User: The target is a Mor transcription activator domain-containing protein from Comamonas, and the binder is a nanobody.

Target sequence: MTKEKRQQLADAAILVLVEQFGHSVAKHLVNALGRPEVVAAFPRVLATQHAQQLHAEGLSPRDASYRIAELTGMSVRNARRYADAAGQAEST

Starting design: QVQLVESGGGSVQAGGSLRLSCAASGYTYGDALMAWFRQAPGKGDERVAVILTSVGVTNYADSVKGRFTISQDNAKNTVYLQMNSLKPEDTALYYCASIRLLSGLGRYTNWGQGTQVTVSS

This is the structural model for those sequences.
Amino acid sequence: MTKEKRQQLADAAILVLVEQFGHSVAKHLVNALGRPEVVAAFPRVLATQHAQQLHAEGLSPRDASYRIAELTGMSVRNARRYADAAGQAEST
Amino acid sequence: QVQLVESGGGSVQAGGSLRLSCAASGYTYGDALMAWFRQAPGKGDERVAVILTSVGVTNYADSVKGRFTISQDNAKNTVYLQMNSLKPEDTALYYCASIRLLSGLGRYTNWGQGTQVTVSS
Repeated sequence: MTKEKRQQLADAAILVLVEQFGHSVAKHLVNALGRPEVVAAFPRVLATQHAQQLHAEGLSPRDASYRIAELTGMSVRNARRYADAAGQAEST
Repeated sequence: QVQLVESGGGSVQAGGSLRLSCAASGYTYGDALMAWFRQAPGKGDERVAVILTSVGVTNYADSVKGRFTISQDNAKNTVYLQMNSLKPEDTALYYCASIRLLSGLGRYTNWGQGTQVTVSS
């Protein structure tokens, strides 16, 4: 199985856990399952999803970065990368 | 291929109880989500309960919270739905579905045929 496929499966698992249990419970479940590929992917997947949603709601990248940082625990600087990327993906 | 077979449906008066079973065959549970859905006449599908079988954590739709309990018996590869304080609006075809984490793309890919629950006032 390729690295890309393994990452795709980890991302899908995270998204379904968030959908079925919500962000807070999903974070605990990801840690409890202890699958390294899922644990490592969780902050990125959550940030990407939330950035896309906030962009669609009209938040500026600056305001979105603070919300993403609060949700994920990453720095506001790191969260800004996701907020900017959501704007670029939509314009293409 | 996973096969899911539901049982335990029937007719009951309002305020009554039923217990549904969903027996799985064709794989070890592992990291699976097992869910109960229902489809009432004129309505779309509603997920009423879900369990992550490896950890035992559950979630419920607001419409059934406090009245329905999902549980599992891993030795029998079976998931249950205990339905208490039943109301006429709980009348529906109840069916189970599963996702195996890290081997699918996050969609329910296995579905049972369903068992009818009818609640009379």

How does this design sit on the target?

Model: It lies against a largely hydrophobic, helical surface. With each chain numbered sequentially, not by an antibody scheme, binder Leu33 in CDR1 and Val50, Leu52, Val57 and Asn59 in CDR2 gather around target Phe21. Binder Asn59, framework Arg47 and CDR3 Tyr108 hydrogen-bond to target Gln20. CDR3 leucines 101, 102 and 105 add packing, and CDR1 Asp31 forms a salt bridge with target Arg35.

Each mutant is built from and compared with the working design, the best so far. All structures and rankings here express how a prediction model sees the interface, and none is a laboratory measurement.

User: What happens on changing leucine 33 to asparagine? This CDR1 leucine rests against target Val16 and Phe21.

Model: The mutant ranks far worse, and the prediction cannot place it reliably. Asparagine's polar amide is probably a poor match for those two hydrophobic neighbours.

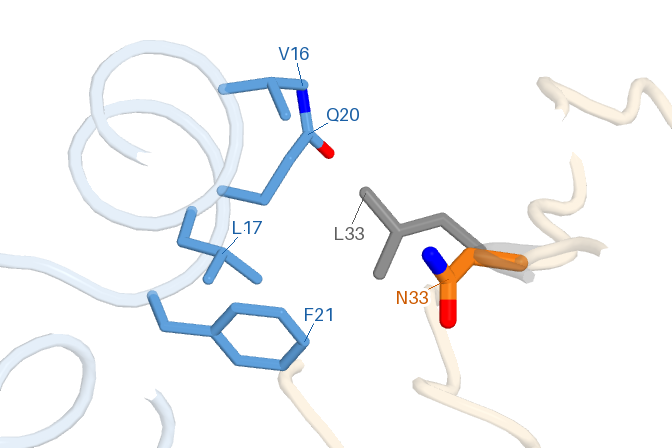
Leucine 33 to asparagine, overlaid on the earlier pose, with the old side chain gray, the new one orange and target residues, including Val16 and Phe21, blue. Here and below, any dashes link polar atoms that lie close in one sampled model; the text counts only contacts that most of the models share.

User: What about threonine 58 to histidine and asparagine 59 to aspartate in CDR2, with glycine 104 to alanine in CDR3? Asn59 hydrogen-bonds to target Gln20's backbone and meets target Phe21, which Thr58 grazes. Gly104 brushes target Leu9 and Ala12.

Model: Together they rank far worse, leaving no dependable pose. Aspartate lacks asparagine's hydrogen-bond donor and would bring charge beside an aromatic ring, a plausible cause, though the other edits may contribute.

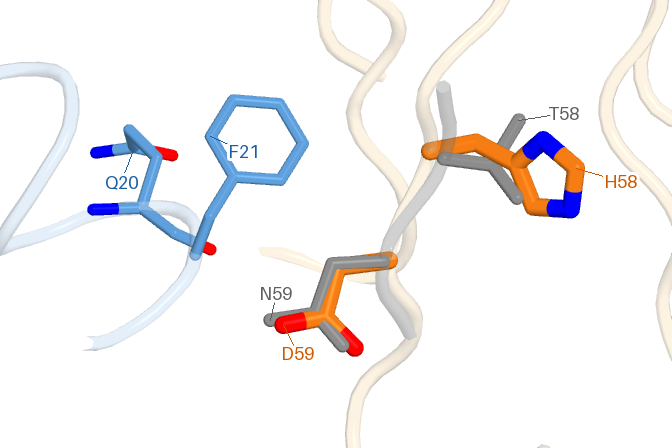
Asparagine 59 to aspartate and threonine 58 to histidine, overlaid near target Gln20 and Phe21.

User: In CDR3, Tyr108 both lies against target Gln20 and hydrogen-bonds to it. How does tyrosine 108 to phenylalanine fare?

Model: It ranks far worse, and its placement becomes uncertain. Only the hydroxyl is removed, which suggests that its hydrogen bond helps anchor the nanobody.

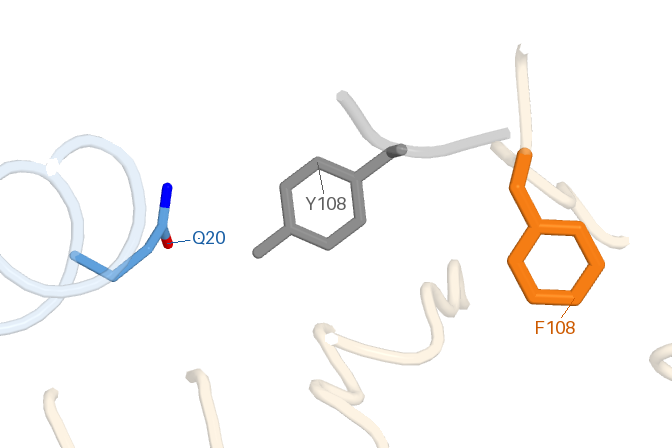
Tyrosine 108 to phenylalanine, overlaid beside target Gln20.

User: Take leucine 52 to arginine and valine 55 to proline in CDR2, plus leucine 105 to phenylalanine in CDR3. Leu52 contacts target Phe21, Leu29 and Leu33, Val55 skims the latter two, and Leu105 meets target Gln8.

Model: This combination ranks far worse, with no trustworthy pose. Arginine may push charge into a hydrophobic patch, and proline may distort the loop, but no edit is tested separately.

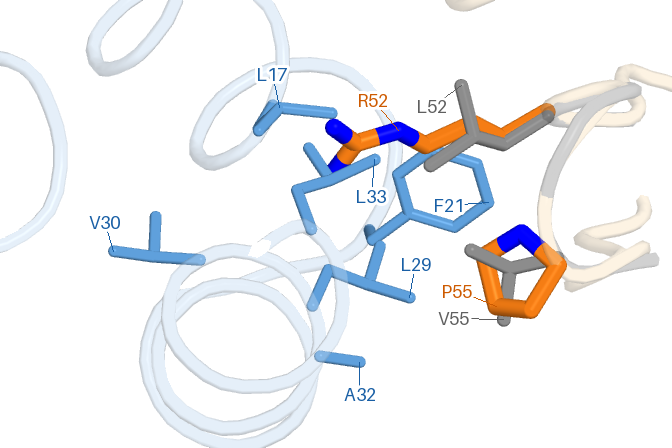
Leucine 52 to arginine and valine 55 to proline, overlaid near target Phe21, Leu29 and Leu33.

User: And leucine 102 to phenylalanine? This CDR3 residue sits against target Leu9, Arg35 and Val38.

Model: That ranks better and becomes the working design. Phe102 keeps target Arg35 and Val38 and exchanges Leu9 for Ala13, while binder Leu52 loses its packing against target Leu33. The broader ring probably fills the space between these small hydrophobic residues and the arginine more fully.

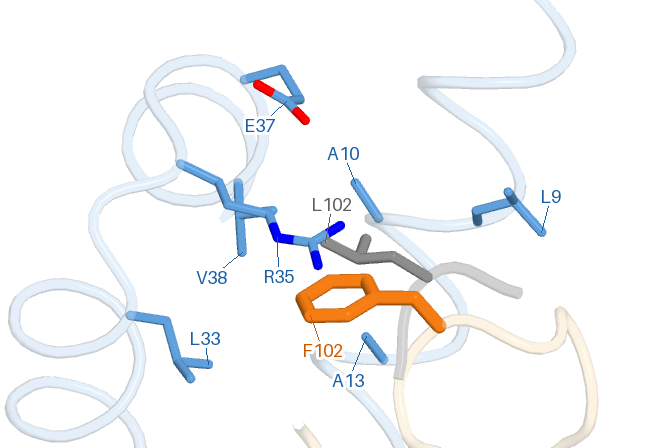
Leucine 102 to phenylalanine among target Leu9, Ala13, Arg35 and Val38.

User: With Phe102 in place, what does alanine 32 to threonine do? This CDR1 alanine has no consistent target contact.

Model: The ranking is about the same, so Ala32 stays. Threonine finds no lasting partner either, which may be why it matters little.

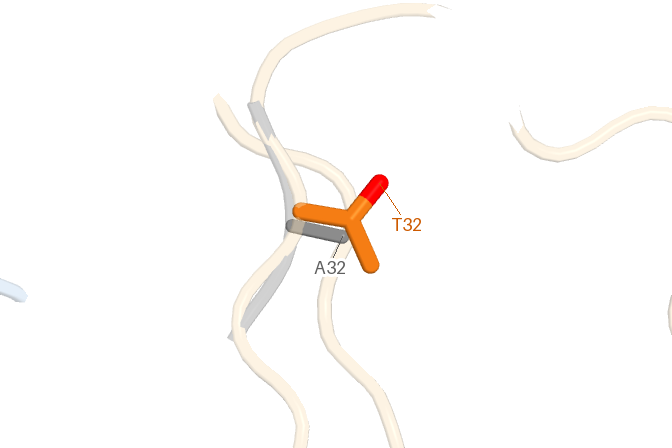
Alanine 32 to threonine, with no target residue near enough to draw.

User: Consider alanine 32 to aspartate, with isoleucine 99 to glutamine and glycine 106 to arginine in CDR3. Ala32 has no regular partner, Ile99 grazes target Val16, and Gly106 grazes target Val16 and Glu19.

Model: The mutant ranks better, and all three edits join the working design. Arg106 lies against target Leu15 and Val16, Gln99 lightly touches target Val16 and Gln20, and Asp32 makes no stable contact. Arginine's long hydrocarbon stem may supply useful packing, but the gain belongs to the set.

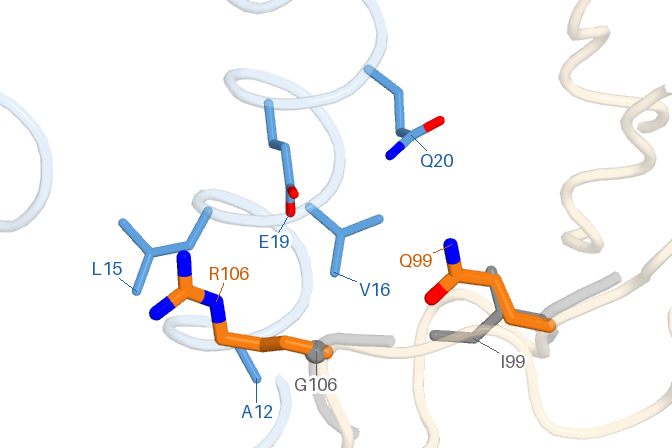
Glycine 106 to arginine and isoleucine 99 to glutamine near target Leu15, Val16, Glu19 and Gln20.

User: What of tyrosine 108 to glutamine, replacing the ring and hydroxyl that engage target Gln20?

Model: It ranks far worse, and no reliable pose emerges. Glutamine can hydrogen-bond but is shorter and more flexible. Taken with the phenylalanine result, this suggests that the site needs a hydroxyl held in position by a ring.

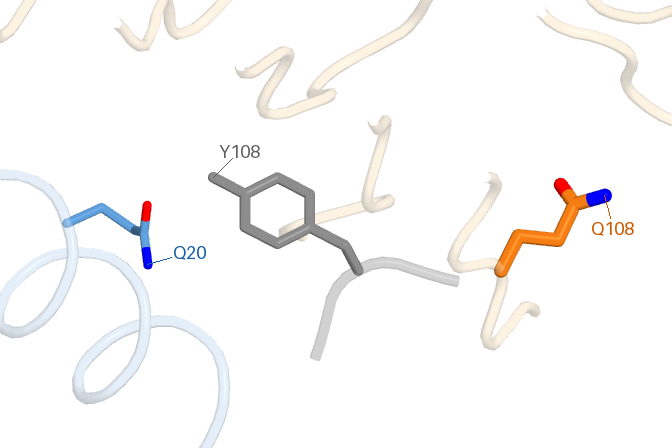
Tyrosine 108 to glutamine, overlaid beside target Gln20.

User: Suppose the edits are valine 57 to tryptophan, asparagine 59 to glutamine and leucine 105 to tyrosine. Val57 contacts target Phe21 and Leu29, Asn59 engages target Gln20 and Phe21, and Leu105 now just brushes target Val16.

Model: The result ranks far worse and cannot be placed with confidence. All three side chains grow, so crowding is possible, particularly around target Phe21.

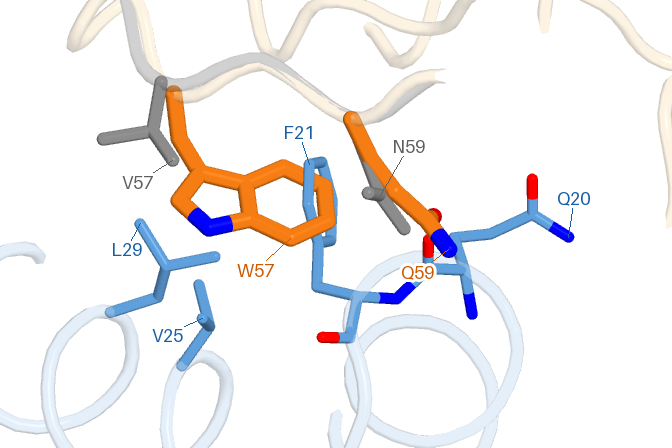
Valine 57 to tryptophan and asparagine 59 to glutamine, overlaid near target Gln20, Phe21 and Leu29.

User: How about asparagine 59 to valine, phenylalanine 102 to glycine and arginine 106 to lysine? On the target, the first touches Gln20 and Phe21, the second Ala13, Arg35 and Val38, and the third Leu15 and Val16.

Model: This mutant ranks far worse, its pose unresolved. Glycine removes the whole ring and valine's side chain cannot hydrogen-bond, so two parts of the interface may suffer at once.

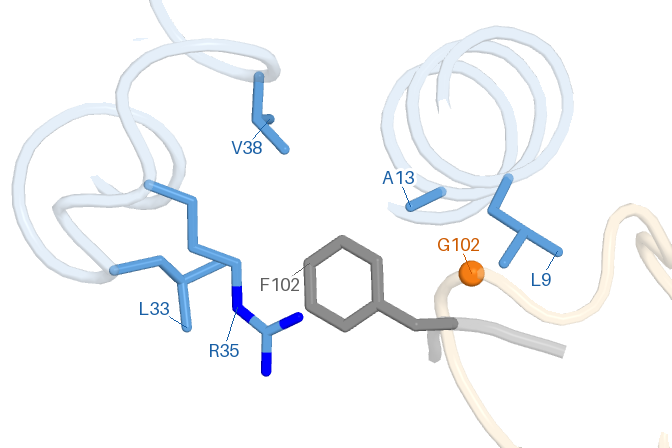
Phenylalanine 102 to glycine, overlaid among target Ala13, Arg35 and Val38.

User: What follows from threonine 58 to glycine, glutamine 99 to histidine and arginine 106 to asparagine? Thr58 skims target Phe21, Gln99 skims target Val16 and Gln20, and Arg106 rests on target Leu15 and Val16.

Model: They rank about level with the working design, which stands. His99 settles against target Val16, while Asn106 only grazes it and Gly58 grazes target Phe21. Binder Leu52 and Val57 lose their packing on Phe21, but binder Leu33, Leu52 and Val55 gain target Gln20, Leu33 and Ala32, respectively. Gains may offset losses, and Arg106 appears replaceable in this company.

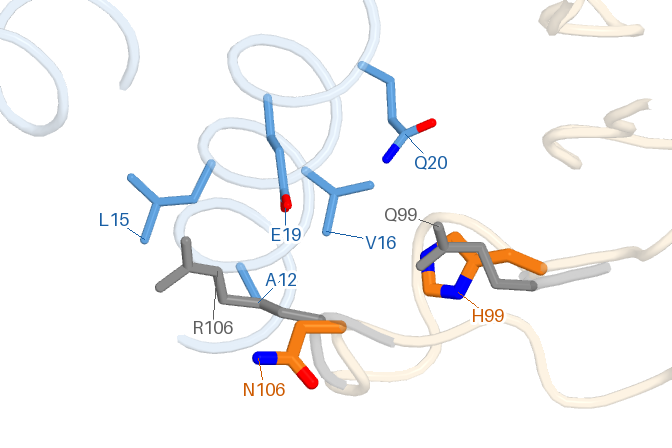
Arginine 106 to asparagine and glutamine 99 to histidine near target Leu15, Val16 and Gln20.

User: Binder Leu33 now leans on target Phe21. What about leucine 33 to threonine?

Model: The ranking hardly moves, and leucine stays. Thr33 contacts and hydrogen-bonds to target Gln20. Binder Arg47 trades its hydrogen bonds to Gln20 for packing there and a salt bridge with target Glu19, while binder Val50 gains packing against Gln20 and Tyr108 loses it. Polarity is therefore tolerable here. Threonine's branched shape may fit where asparagine does not, although the two edits have different parent designs.

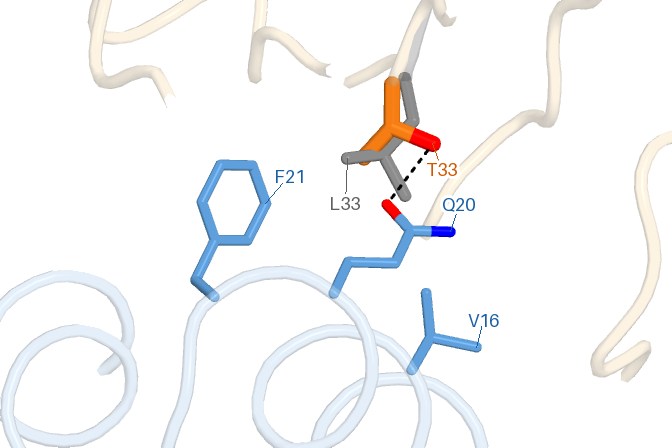
Leucine 33 to threonine beside target Val16, Gln20 and Phe21.

User: Take valine 57 to asparagine, asparagine 59 to glutamine and glycine 104 to serine. Val57 meets target Phe21 and Leu29, Asn59 holds target Gln20's backbone and touches Phe21, and Gly104 brushes target Leu9 and Ala12.

Model: These rank far worse. Asn57 keeps only target Leu29, Gln59 keeps target Phe21 without the backbone hydrogen bond, and Ser104 grazes target Leu9. Packing on target Gln20 passes from binder Tyr108 to binder Leu33, and Val55 gains target Ala32. The missing bond and thinner cover over Phe21 are likely contributors.

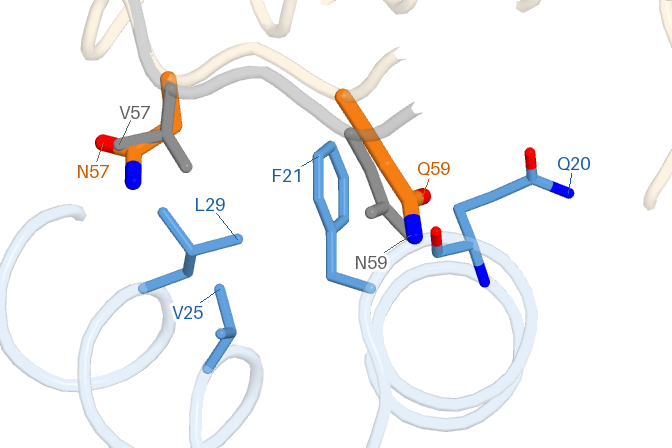
Valine 57 to asparagine and asparagine 59 to glutamine near target Gln20, Phe21 and Leu29.

User: And aspartate 31 to phenylalanine, glutamine 99 to phenylalanine and leucine 105 to glycine? Asp31 pairs with target Arg35. The other two lightly touch target Val16, with Gln99 also near target Gln20.

Model: That set ranks far worse and yields no convincing pose. Phenylalanine cannot form the salt bridge, which may matter, though altered bulk and flexibility in CDR3 could too.

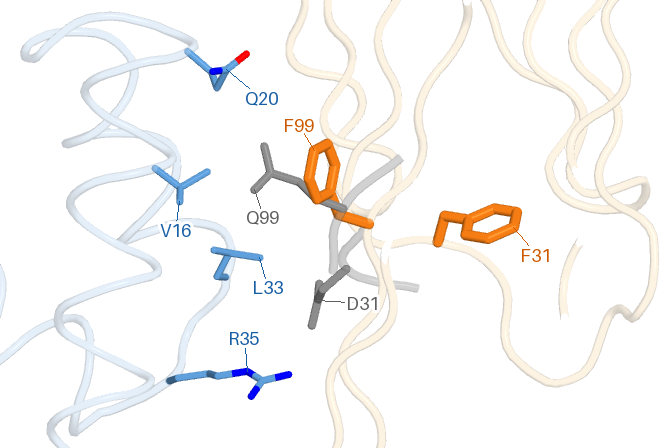
Glutamine 99 to phenylalanine and aspartate 31 to phenylalanine, overlaid near target Val16, Gln20 and Arg35.

User: What about aspartate 31 to tyrosine, leucine 52 to phenylalanine and asparagine 59 to methionine? Their target partners are Arg35 for the first, Phe21 and Leu29 for the second, and Gln20 and Phe21 for the third.

Model: The mutant ranks far worse, with its position in doubt. It gives up the groups behind a salt bridge and a hydrogen bond, and extra hydrophobic bulk apparently does not compensate.

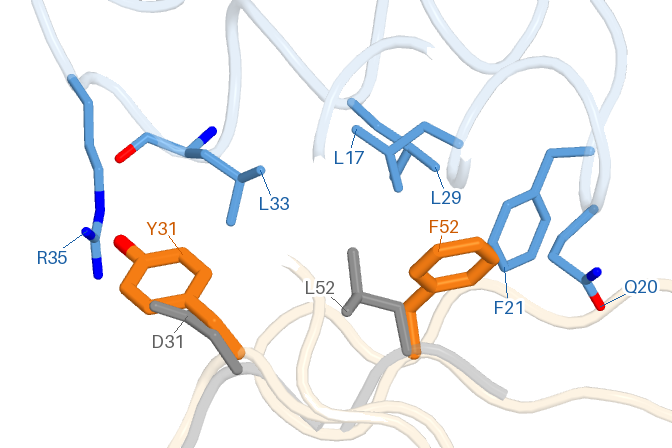
Leucine 52 to phenylalanine and aspartate 31 to tyrosine, overlaid near target Phe21, Leu29 and Arg35.

User: Within CDR3, consider glutamine 99 to arginine, phenylalanine 102 to leucine and arginine 106 to glycine. Gln99 grazes target Val16 and Gln20, Phe102 contacts target Ala13, Arg35 and Val38, and Arg106 covers target Leu15 and Val16.

Model: Together these rank far worse. Arg99 reaches target Val16, but Leu102 retains only target Arg35, Gly106 has no persistent contact, and binder Val55 loses its packing on target Leu29. The lost packing probably outweighs the gain.

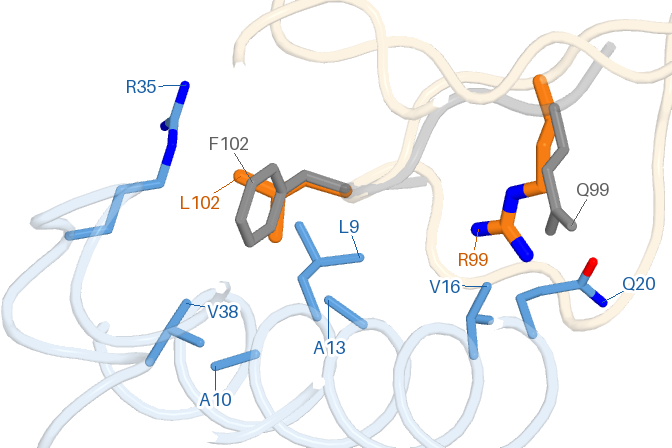
Phenylalanine 102 to leucine and glutamine 99 to arginine near target Ala13, Val16, Arg35 and Val38.

User: Val55 in CDR2 rests on target Leu29. How does valine 55 to alanine compare?

Model: It ranks roughly the same and is not kept. Ala55 only brushes target Leu29, while binder Leu33 gains contact with target Gln20. Valine's packing here seems dispensable.

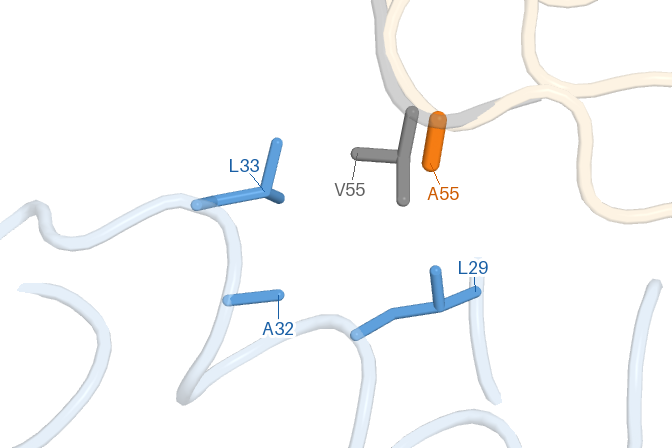
Valine 55 to alanine beside target Leu29, Ala32 and Leu33.

User: What does phenylalanine 102 to leucine do alone, where the ring meets target Ala13, Arg35 and Val38?

Model: It ranks worse. Leucine keeps only target Arg35, supporting the idea that the ring fills this site better. The drop is smaller than when binder positions 99 and 106 also change, so those edits probably carry a joint cost.

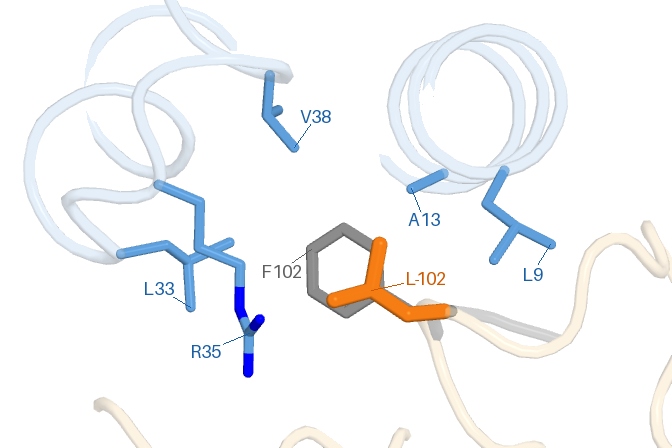
Phenylalanine 102 to leucine among target Ala13, Arg35 and Val38.

User: And serine 103 to aspartate? This CDR3 serine just reaches target Leu9.

Model: The ranking is essentially unchanged, so serine stays. Asp103 grazes the same residue, and binder Gln99 gains packing against target Val16. This position probably lies far enough out to accept a charge.

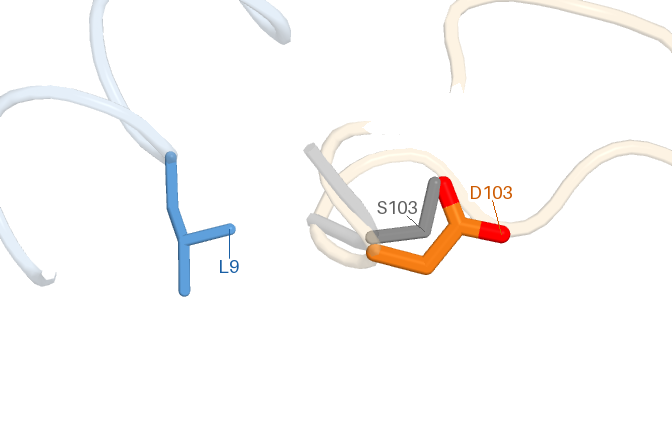
Serine 103 to aspartate beside target Leu9.

User: Which design ranks best overall?

Model: It is the working design carrying alanine 32 to aspartate, isoleucine 99 to glutamine, leucine 102 to phenylalanine and glycine 106 to arginine. It ranks far better than the start, with a confidently predicted interface.

Final design: QVQLVESGGGSVQAGGSLRLSCAASGYTYGDDLMAWFRQAPGKGDERVAVILTSVGVTNYADSVKGRFTISQDNAKNTVYLQMNSLKPEDTALYYCASQRLFSGLRRYTNWGQGTQVTVSS

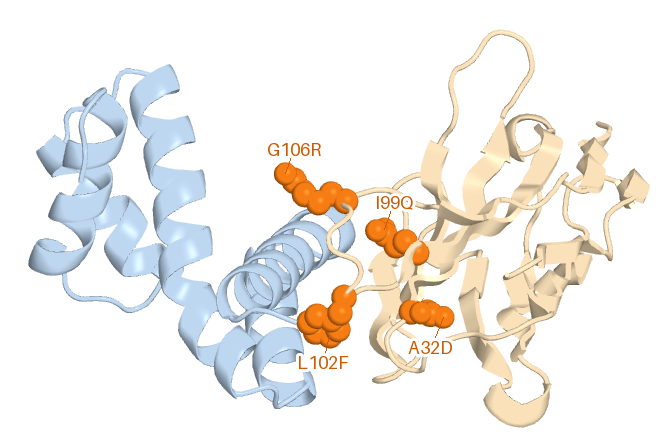
The whole final complex, with the target pale blue, the binder pale orange and side chains that differ from the start as orange spheres.

User: What does this target want from a binder?

Model: The predictions favor hydrophobic cover over its helices, with well-placed polar anchors. Single edits give the clearest evidence: phenylalanine at binder position 102 against target Ala13, Arg35 and Val38, and tyrosine at 108 hydrogen-bonding to target Gln20. Binder position 33 accepts leucine or threonine.

Combined edits suggest, less firmly, keeping binder Asn59 for target Gln20's backbone, Asp31 for target Arg35, and aliphatic Leu52 and Val57 around target Phe21 and Leu29. Packing on target Val16 appears useful, whether from Arg106 or His99. Binder Arg47, Val50 and Leu101 also line the interface but are never varied, while positions 32, 55 and 103 allow some freedom.

The predictions disfavor asparagine at binder position 33, shrinking Phe102, removing Tyr108's ring or hydroxyl, and combinations that discard the polar anchors or bring charge or extra bulk into the CDR2 cluster around target Phe21.